Fitting an antibody Fv to a DUF6894 protein

The surface covered by the antibody ran from a helix across the neighbouring strands to an acidic loop, with hydrophobic side chains in the middle and charged ones around the rim. It belonged to the target, a DUF6894 domain-containing protein from Alphaproteobacteria.

Target sequence: MLYFFNVAGAVYDPDQEGVELASMAEARALAARHAGELIRDRPDLAWVGEELRVEVTDKNQMVLFTVIVVGIDSPAGKGRE

Starting Fv: VH: QVQLQESGPGLVKPSETLSLTCTVSGFSDDDAYYHWVRQAPGKGLEWLGVIDDDGNTNYNTPFTSRLTISVDTSKNQFSLKLSSVTAADTAVYYCAREEENGLAHWGQGTLVTVSS VL: EIVLTQSPDFQSVTPKEKVTITCRASQSIIFRLHWYQQKPDQSPKLLIKHTFFLQSGIPSRFSGSGSGTDFTLTINSLEAEDAATYYCQQYKNRTYTFGQGTKLEIK

In silico complex, binder last:
């Protein structure tokens, strides 16, 4: 089945090509790894005020699942900048 | 079990056209992608091109002027023609069938020698 | 055009040691990379798909990692039968290119 790995939110990078995968389990693993890679290379994307999302769709643009990365400040951390 | 077998002449004269056929056997009736890959003696793998069941092709850039890949789905065959060959085209030629963008099934390869 | 550069070209290795082979892409291919093994006088054999996924029947001592432009094939405890040439292959934009190969020999 063909899966599209779209990056949205903190940065926009739609997948025009897709990837043929054997299962949804493979698609979930690749989406999680791609989200991790993006944060590894650009840790600032966790802190831009929007979620970083890897939205995986089928060929009909139906969202199958989403991997989300977001940094969240707690009240205890405020004012220690 | 998908099997691929290359066939064609093992000797081709310089400036002539190298012509090979790959016969696909075993169970396969879906949209498929078929590749030609070659390997000069002692050298690495070199991708030549791909064809789908509808005859749509994509060729490796250095070969676009000399390479033709075609398919005959009624015979479960696809073919290679490489024109204006030189000694540099001497290689083992493999046909392969793609699964998930990977070349999962390979023929045994056939050596083609370009010599006078 | 995407170029794949493998390192090293050749490595003499000792059984039971960990072996690492690298593949670098000239531009990001995200995870669109496969690894192949080729023994002398044999057709290539697909080892790993999509950077990470070990093919059925391939020993678990093989693993793949990397992302973007930098990819690694690891053999965690080398066996004598692993002496072969290894190729990475990218598949972005329906173009399929191989790295130049890495030959492993047993000391």
């Amino acid at each position: 089945m063909l899966y599209f790995f779209n990056v949205a939110g903190a940065v926009y990078d739609p997948d025009q090509e897709g990837v043929e995968l054997a299962s949804m389990a493979e698609a979930r693993a690749l989406a999680a790894r791609h989200a991790g890679e993006l944060i590894r290379d650009r840790p600032d994307l966790a802190w831009v005020g929007e979620e970083l999302r890897v939205e995986v769709t089928d060929k009909n643009q139906m969202v199958l699942f989403t991997v989300i990365v977001v940094g969240i400040d707690s009240p205890a951390g405020k004012g220690r900048e | 079990q998908v099997q691929l077998q290359e066939s064609g002449p093992g000797l081709v004269k310089p400036s002539e056209t190298l012509s090979l056929t790959c016969t696909v056997s075993g169970f396969s009736d879906d949209d498929a992608y078929y590749h030609w890959v070659r390997q000069a003696p002692g050298k690495g793998l070199e991708w030549l091109g791909v064809i789908d069941d509808d005859g749509n092709t994509n060729y490796n850039t250095p070969f676009t002027s000399r390479l033709t890949i075609s398919v005959d789905t009624s015979k479960n065959q696809f073919s290679l023609k490489l024109s204006s060959v030189t000694a540099a085209d001497t290689a083992v030629y493999y046909c392969a069938r793609e699964e998930e963008n990977g070349l999962a099934h390979w023929g045994q390869g056939t050596l083609v020698t370009v010599s006078s | 055009e995407i170029v794949l550069t493998q390192s090293p070209d050749f490595q003499s290795v000792t059984p039971k040691e960990k072996v690492t082979i690298t593949c670098r892409a000239s531009q990001s291919i995200i995870f669109r990379l496969h690894w192949y093994q080729q023994k002398p006088d044999q057709s290539p054999k697909l080892l790993i798909k999509h950077t990470f996924f070990l093919q059925s029947g391939i020993p678990s001592r093989f693993s793949g990692s990397g992302s973007g432009t930098d990819f690694t094939l690891t053999i965690n405890s080398l066996e004598a039968e692993d002496a072969a040439t290894y190729y990475c292959q990218q598949y972005k934009n329906r173009t399929y290119t191989f790295g130049q190969g890495t030959k492993l020999e047993i000391k």

Residues are numbered sequentially along each chain, without an antibody numbering scheme. Nothing was measured experimentally, and all structures and binding effects were computational predictions. Each mutant was built on, and compared with, the best design so far, called the template.

The first mutant was light-chain Ile30Leu + Phe52Tyr. Ile30, in CDR-L1, lay against target His34, and Phe52, in CDR-L2, against Leu30 and Arg33 of the target helix. The modelled interaction was essentially unchanged, so the starting design remained the template. Both replacements kept the same partners, as one might expect of similar side chains, although heavy-chain Glu100 lost a hydrogen bond and light-chain His50 left target Leu30.

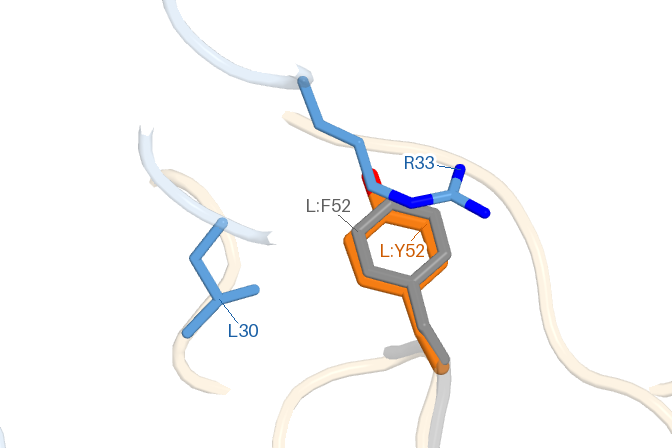
Light-chain Phe52Tyr beside target Leu30 and Arg33, with the old side chain gray, the new one orange and target residues blue. Only one of the repeated predictions is pictured each time, with dashes for its possible hydrogen bonds; some don't hold up in repeat predictions, and the text doesn't count them.

Next came heavy-chain Glu100Tyr + light-chain Arg32Lys. Glu100, in CDR-H3, rested on target Glu20, Leu21 and Ala22, hydrogen-bonded to that alanine's backbone and sat near target Glu26. Arg32, in CDR-L1, formed salt bridges with target Asp15 and Glu17. The modelled interaction got stronger, and this became the template. Tyr100 covered the same stretch without the hydrogen bond, while Lys32 bridged only to target Glu17, which also bonded to the backbone of light-chain Arg94. Removing a carboxylate from acidic surroundings probably helped, though the two mutations were not separated.

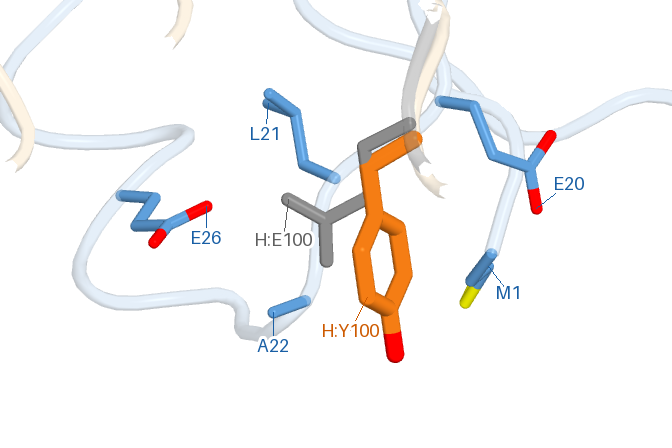
Heavy-chain Glu100Tyr with target Glu20, Leu21, Ala22 and Glu26.

Light-chain Phe52Glu + Phe53Val changed adjacent CDR-L2 rings, the first lying on target Leu30 and Arg33, the second on target Glu26, Ala29 and Leu30. This made the modelled interaction much weaker. The Fv could not be placed reliably, so no new contacts could be read, but a charge and a short side chain were presumably poor cover for the helix's hydrophobic face.

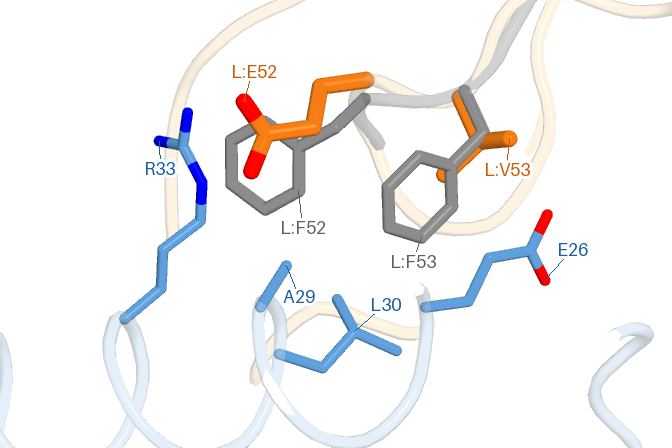
Light-chain Phe52Glu + Phe53Val laid onto the template's pose, with target Glu26, Ala29, Leu30 and Arg33.

In heavy-chain Tyr100Asn + light-chain His50Tyr, the outgoing tyrosine had covered target Glu20 to Ala22, while His50, in CDR-L2, had touched target Leu21 and Leu30 and bonded to the backbone of target Glu20. A far weaker modelled interaction resulted. The Fv shifted, Asn100 found no lasting partner, and Tyr50 met target Val19 instead. Either lost packing in CDR-H3 or extra bulk in CDR-L2 could have displaced it.

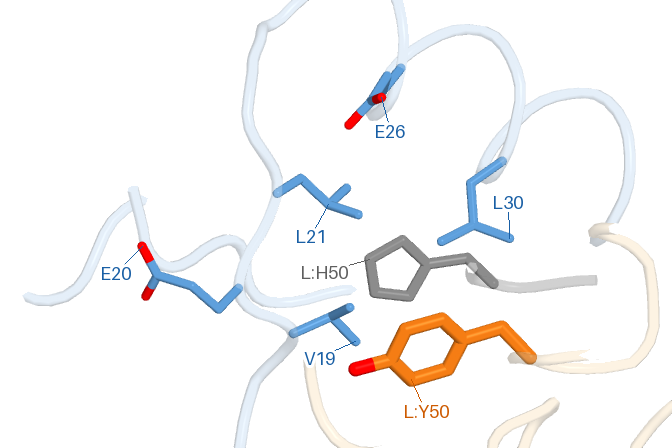
Light-chain His50Tyr among target Val19, Glu20, Leu21 and Leu30.

Light-chain Phe52Pro + Phe53Ser replaced the rings that lay along the target helix from Glu26 to Arg33. The modelled interaction weakened sharply. Pro52 still touched target Leu30 and Arg33, and Ser53 hydrogen-bonded to target Glu26, but light-chain His50, Gly68 and Arg94 lost their hydrogen bonds. The new polar contact apparently could not replace broad aromatic packing, and proline may also have strained the loop.

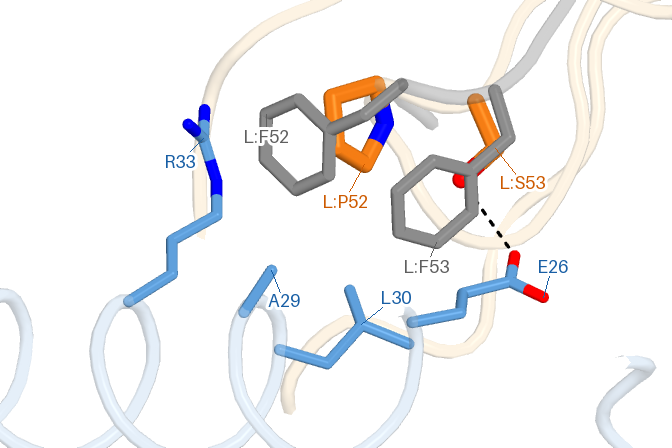
Light-chain Phe52Pro + Phe53Ser with target Glu26, Ala29, Leu30 and Arg33.

The next mutant was light-chain Phe53Tyr + Tyr91His. Phe53 sat on target Glu26, Ala29 and Leu30, whereas Tyr91, in CDR-L3, only grazed target Glu17 and Val19. The modelled interaction came out weaker. Tyr53 hydrogen-bonded to the helix backbone but left target Ala29, and His91 had no persistent contact. A hydroxyl may be awkward to bury against this helix, although the histidine could also have been responsible.

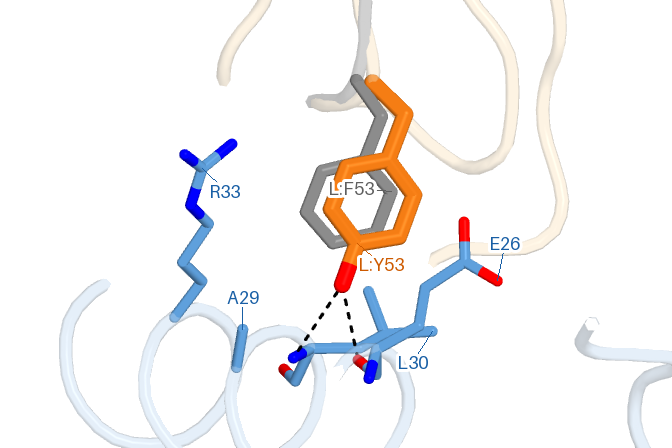
Light-chain Phe53Tyr with target Glu26, Ala29, Leu30 and Arg33, the old binder laid onto the new pose.

Heavy-chain Tyr100Asp + light-chain Lys32Arg exchanged the ring over target Glu20 to Ala22 and the lysine paired with target Glu17. Together they weakened the modelled interaction. Arg32 regained the salt bridge to target Asp15, but Asp100 reached only target Ala22. Reduced packing and a negative charge facing an acidic patch probably outweighed the restored bridge.

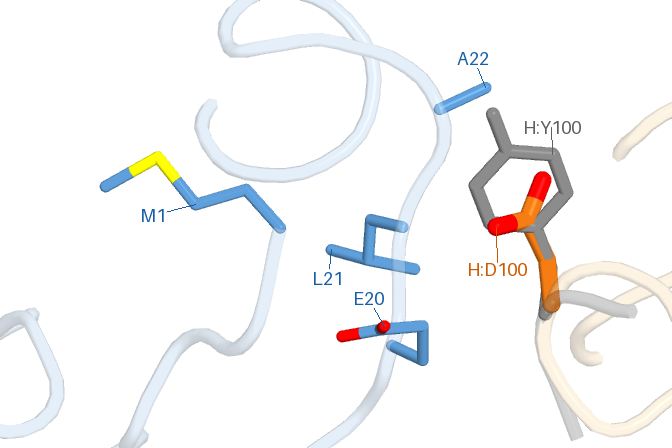
Heavy-chain Tyr100Asp beside target Glu20, Leu21 and Ala22.

Heavy-chain Tyr100Ala + light-chain Phe53Tyr altered that same CDR-H3 ring along with the one on target Glu26, Ala29 and Leu30. Here the modelled interaction was much weaker. Ala100 retained only target Glu20, and Tyr53 traded target Ala29 for Leu21. Added contacts from light-chain Lys32 and His50 did not compensate. The loss exceeded that of the earlier Phe53Tyr mutant, which suggested, without isolating it, a need for bulk at heavy-chain position 100.

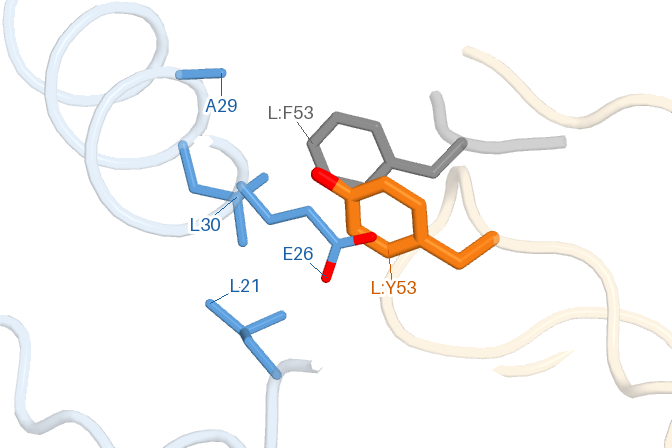
Light-chain Phe53Tyr with target Leu21, Glu26, Ala29 and Leu30.

Heavy-chain Gly102Ser + light-chain Ile30Asn involved a CDR-H3 glycine with no regular target contact and the isoleucine against target His34. The modelled interaction strengthened, and both mutations entered the template. Asn30 hydrogen-bonded to target Asp13, while Ser102 still had no steady partner. Light-chain Phe31 and Phe52 now reached target His34, and light-chain Lys32 added target Asp15, though some contacts lapsed, including the light-chain His50 hydrogen bond. A neutral donor plausibly suited the acidic loop, but an indirect effect of the serine could not be excluded.

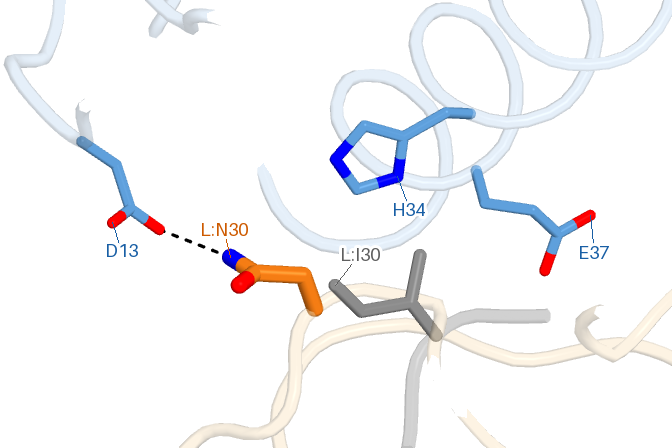
Light-chain Ile30Asn with target Asp13, His34 and Glu37.

Light-chain Asn30Glu + Phe53Leu replaced the asparagine bonded to target Asp13 and the ring now resting on target Ala29, Leu30 and Arg33. The modelled interaction became far weaker. Glu30 lay close to target Asp13 and Asp15, where repulsion was likely, and Leu53 touched only target Glu26. A new salt bridge from light-chain Lys49 to that glutamate did not make up the difference.

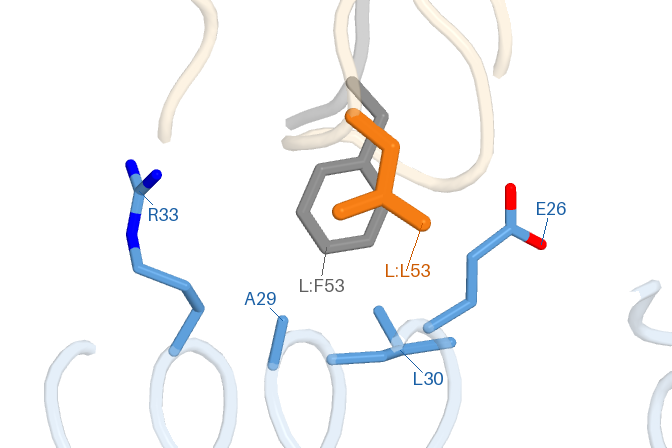
Light-chain Phe53Leu beside target Glu26, Ala29, Leu30 and Arg33.

With heavy-chain Tyr100Leu + light-chain Lys32Arg, the residues exchanged were the tyrosine on target Glu20 to Ala22 and the lysine bridging target Asp15 and Glu17. The modelled interaction held about level, and the template was retained. Leu100 covered the same stretch, and Arg32 kept the bridges while adding a hydrogen bond to the backbone of target Gly18. Heavy-chain position 100 thus seemed to need uncharged bulk more than aromaticity.

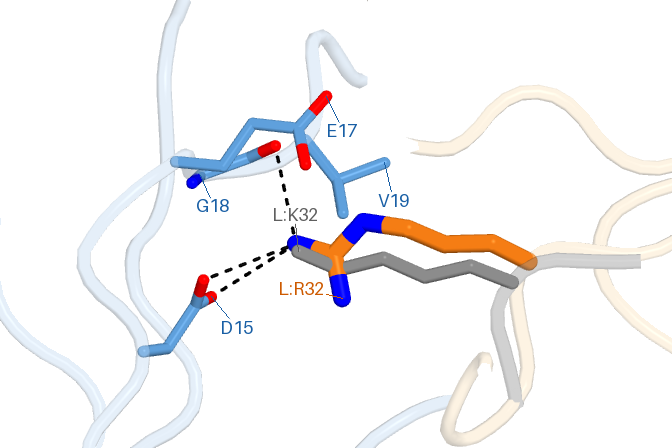
Light-chain Lys32Arg with target Asp15, Glu17, Gly18 and Val19.

Heavy-chain Asn101Leu + light-chain Phe31Trp followed. Asn101, in CDR-H3, hydrogen-bonded to the backbone of target Glu20, and Phe31, in CDR-L1, sat between strands and helix on target Phe5, Val19, Leu30 and His34. The modelled interaction was greatly weakened. No dependable arrangement of the complex emerged, so contacts could not explain the loss. Leucine's side chain cannot hydrogen-bond, however, and tryptophan may have been too large.

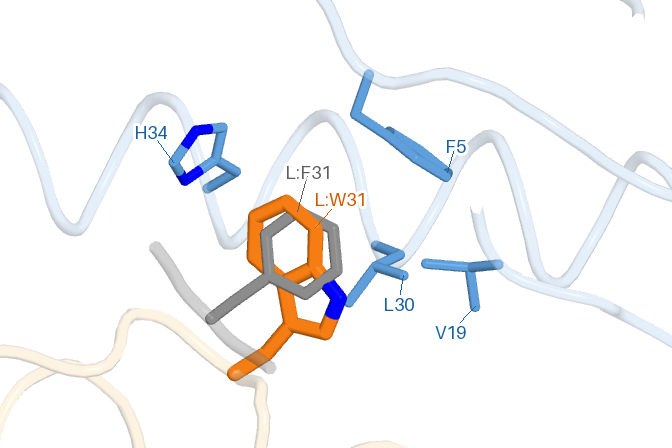
Light-chain Phe31Trp with target Phe5, Val19, Leu30 and His34.

Light-chain Ser28Asn + Asn30Ser swapped two CDR-L1 side chains, of which Ser28 only brushed target Asp13 and Asn30 hydrogen-bonded to it. The swap gave a stronger modelled interaction and became the template. Asn28 took over the hydrogen bond, leaving Ser30 in glancing contact with target Asp13 and His34. The amide perhaps had a better approach from its new position, but the contacts alone did not explain the gain.

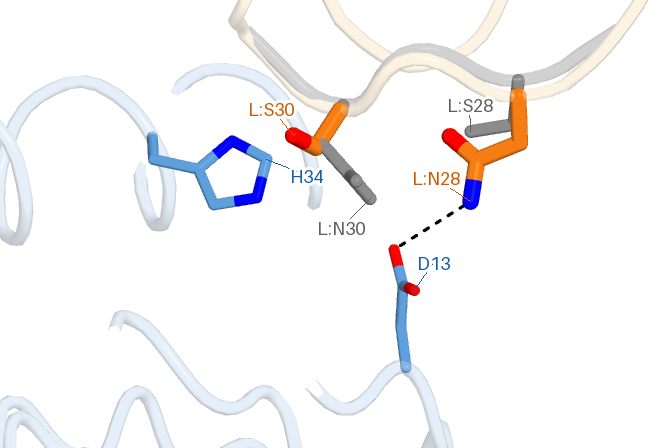
Light-chain Ser28Asn + Asn30Ser beside target Asp13 and His34.

Light-chain Phe31Trp + Arg94His changed the ring among target Phe5, Val19, Leu30 and His34, and a CDR-L3 arginine that scarcely reached target Glu17. The modelled interaction got much weaker. His94 bonded to that glutamate through its backbone, but Trp31 kept only target Phe5 and Leu30, and the links to target Asp13 and Asp15 disappeared. Both mutants carrying Trp31 had now fared badly, consistent with an indole too bulky for this site.

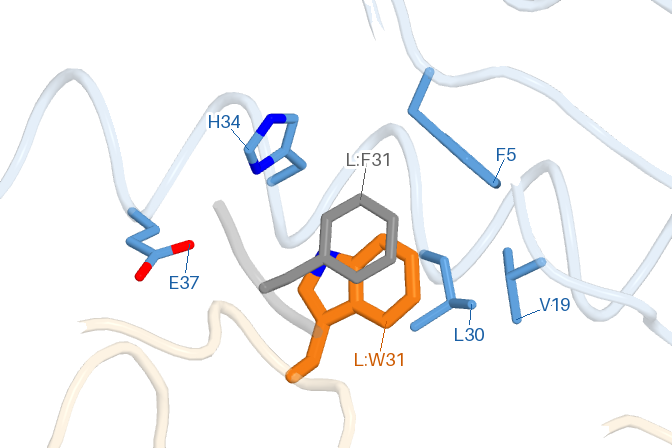
Light-chain Phe31Trp among target Phe5, Val19, Leu30, His34 and Glu37.

In light-chain His50Phe + Phe52Tyr, the histidine had touched target Leu21 and Leu30, and the phenylalanine target Leu30, Arg33, His34 and Glu37. The outcome was a weaker modelled interaction. All those contacts survived, Phe50 added target Val19, and the backbone of light-chain Gly64 bonded to target Arg33, so the contacts offered no explanation. Taken with the earlier His50Tyr result and the tolerated Phe52Tyr in the first mutant, this hinted that the smaller, polar histidine was preferred.

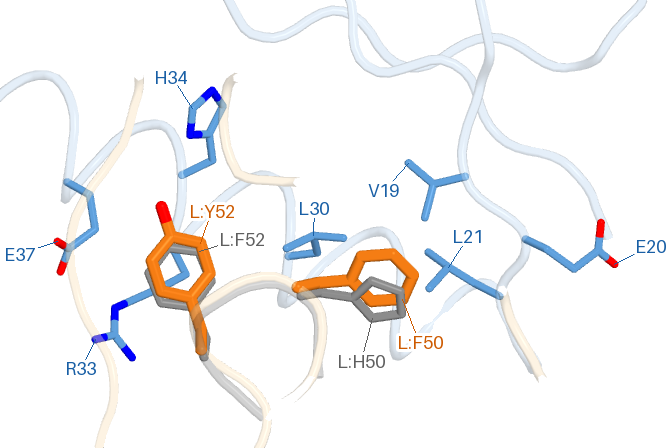
Light-chain His50Phe + Phe52Tyr with target Val19, Leu21, Leu30, Arg33, His34 and Glu37.

Light-chain Asn28Arg + Phe52Glu replaced the amide bonded to target Asp13 and the ring spanning the target helix from Leu30 to Glu37. The modelled interaction weakened by a large margin. Arg28 formed salt bridges with target Glu37 and Asp41, close to the like charge of target Arg40, and Glu52 paired with target Arg33. These ion pairs probably could not repay the lost aromatic packing and the lost links to target Asp13 and Asp15.

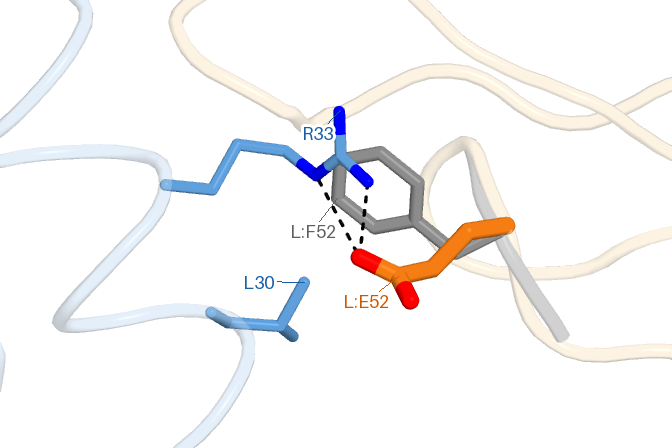
Light-chain Phe52Glu with target Leu30 and Arg33, the old binder laid onto the new pose.

The best design was therefore the template produced by the CDR-L1 swap. Relative to the start it carried heavy-chain Glu100Tyr + Gly102Ser and light-chain Ser28Asn + Ile30Ser + Arg32Lys. Its modelled interaction was far stronger than that of the starting Fv, and its interface was predicted with confidence.

Final Fv: VH: QVQLQESGPGLVKPSETLSLTCTVSGFSDDDAYYHWVRQAPGKGLEWLGVIDDDGNTNYNTPFTSRLTISVDTSKNQFSLKLSSVTAADTAVYYCAREEYNSLAHWGQGTLVTVSS VL: EIVLTQSPDFQSVTPKEKVTITCRASQNISFKLHWYQQKPDQSPKLLIKHTFFLQSGIPSRFSGSGSGTDFTLTINSLEAEDAATYYCQQYKNRTYTFGQGTKLEIK

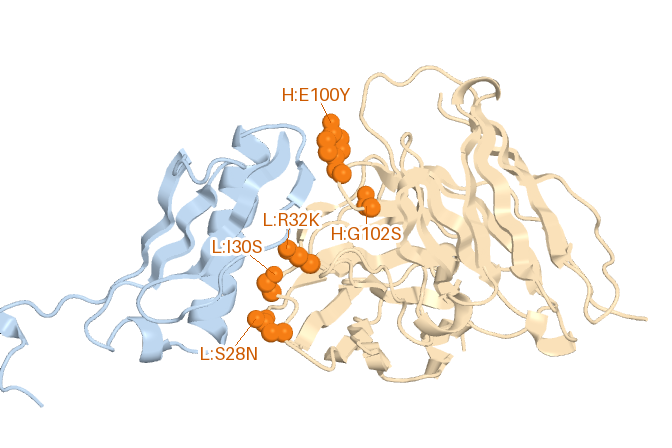
The whole final complex, with the target pale blue, the binder pale orange and side chains that differ from the start as orange spheres.

What the predictions favored on this target, with the caution that mutations always came in pairs, was an aromatic centre with polar edges. Light-chain Phe31 lay between strands and helix, Phe52 and Phe53 covered the helix around target Leu30, and histidine was preferred at light-chain position 50. Heavy-chain position 100 did best with a large uncharged side chain, tyrosine or leucine, over target Glu20 to Ala22, next to the hydrogen bond from heavy-chain Asn101 to the target backbone. The acidic loop was best met by light-chain Asn28 at target Asp13, a small neutral residue at light-chain position 30, and lysine or arginine at light-chain position 32 for target Asp15 and Glu17. The predictions argued against acidic or short side chains at heavy-chain position 100 and, in the light chain, against glutamate at 30, tryptophan at 31, larger rings at 50, and giving up the rings at 52 and 53, even for a new hydrogen bond or salt bridge.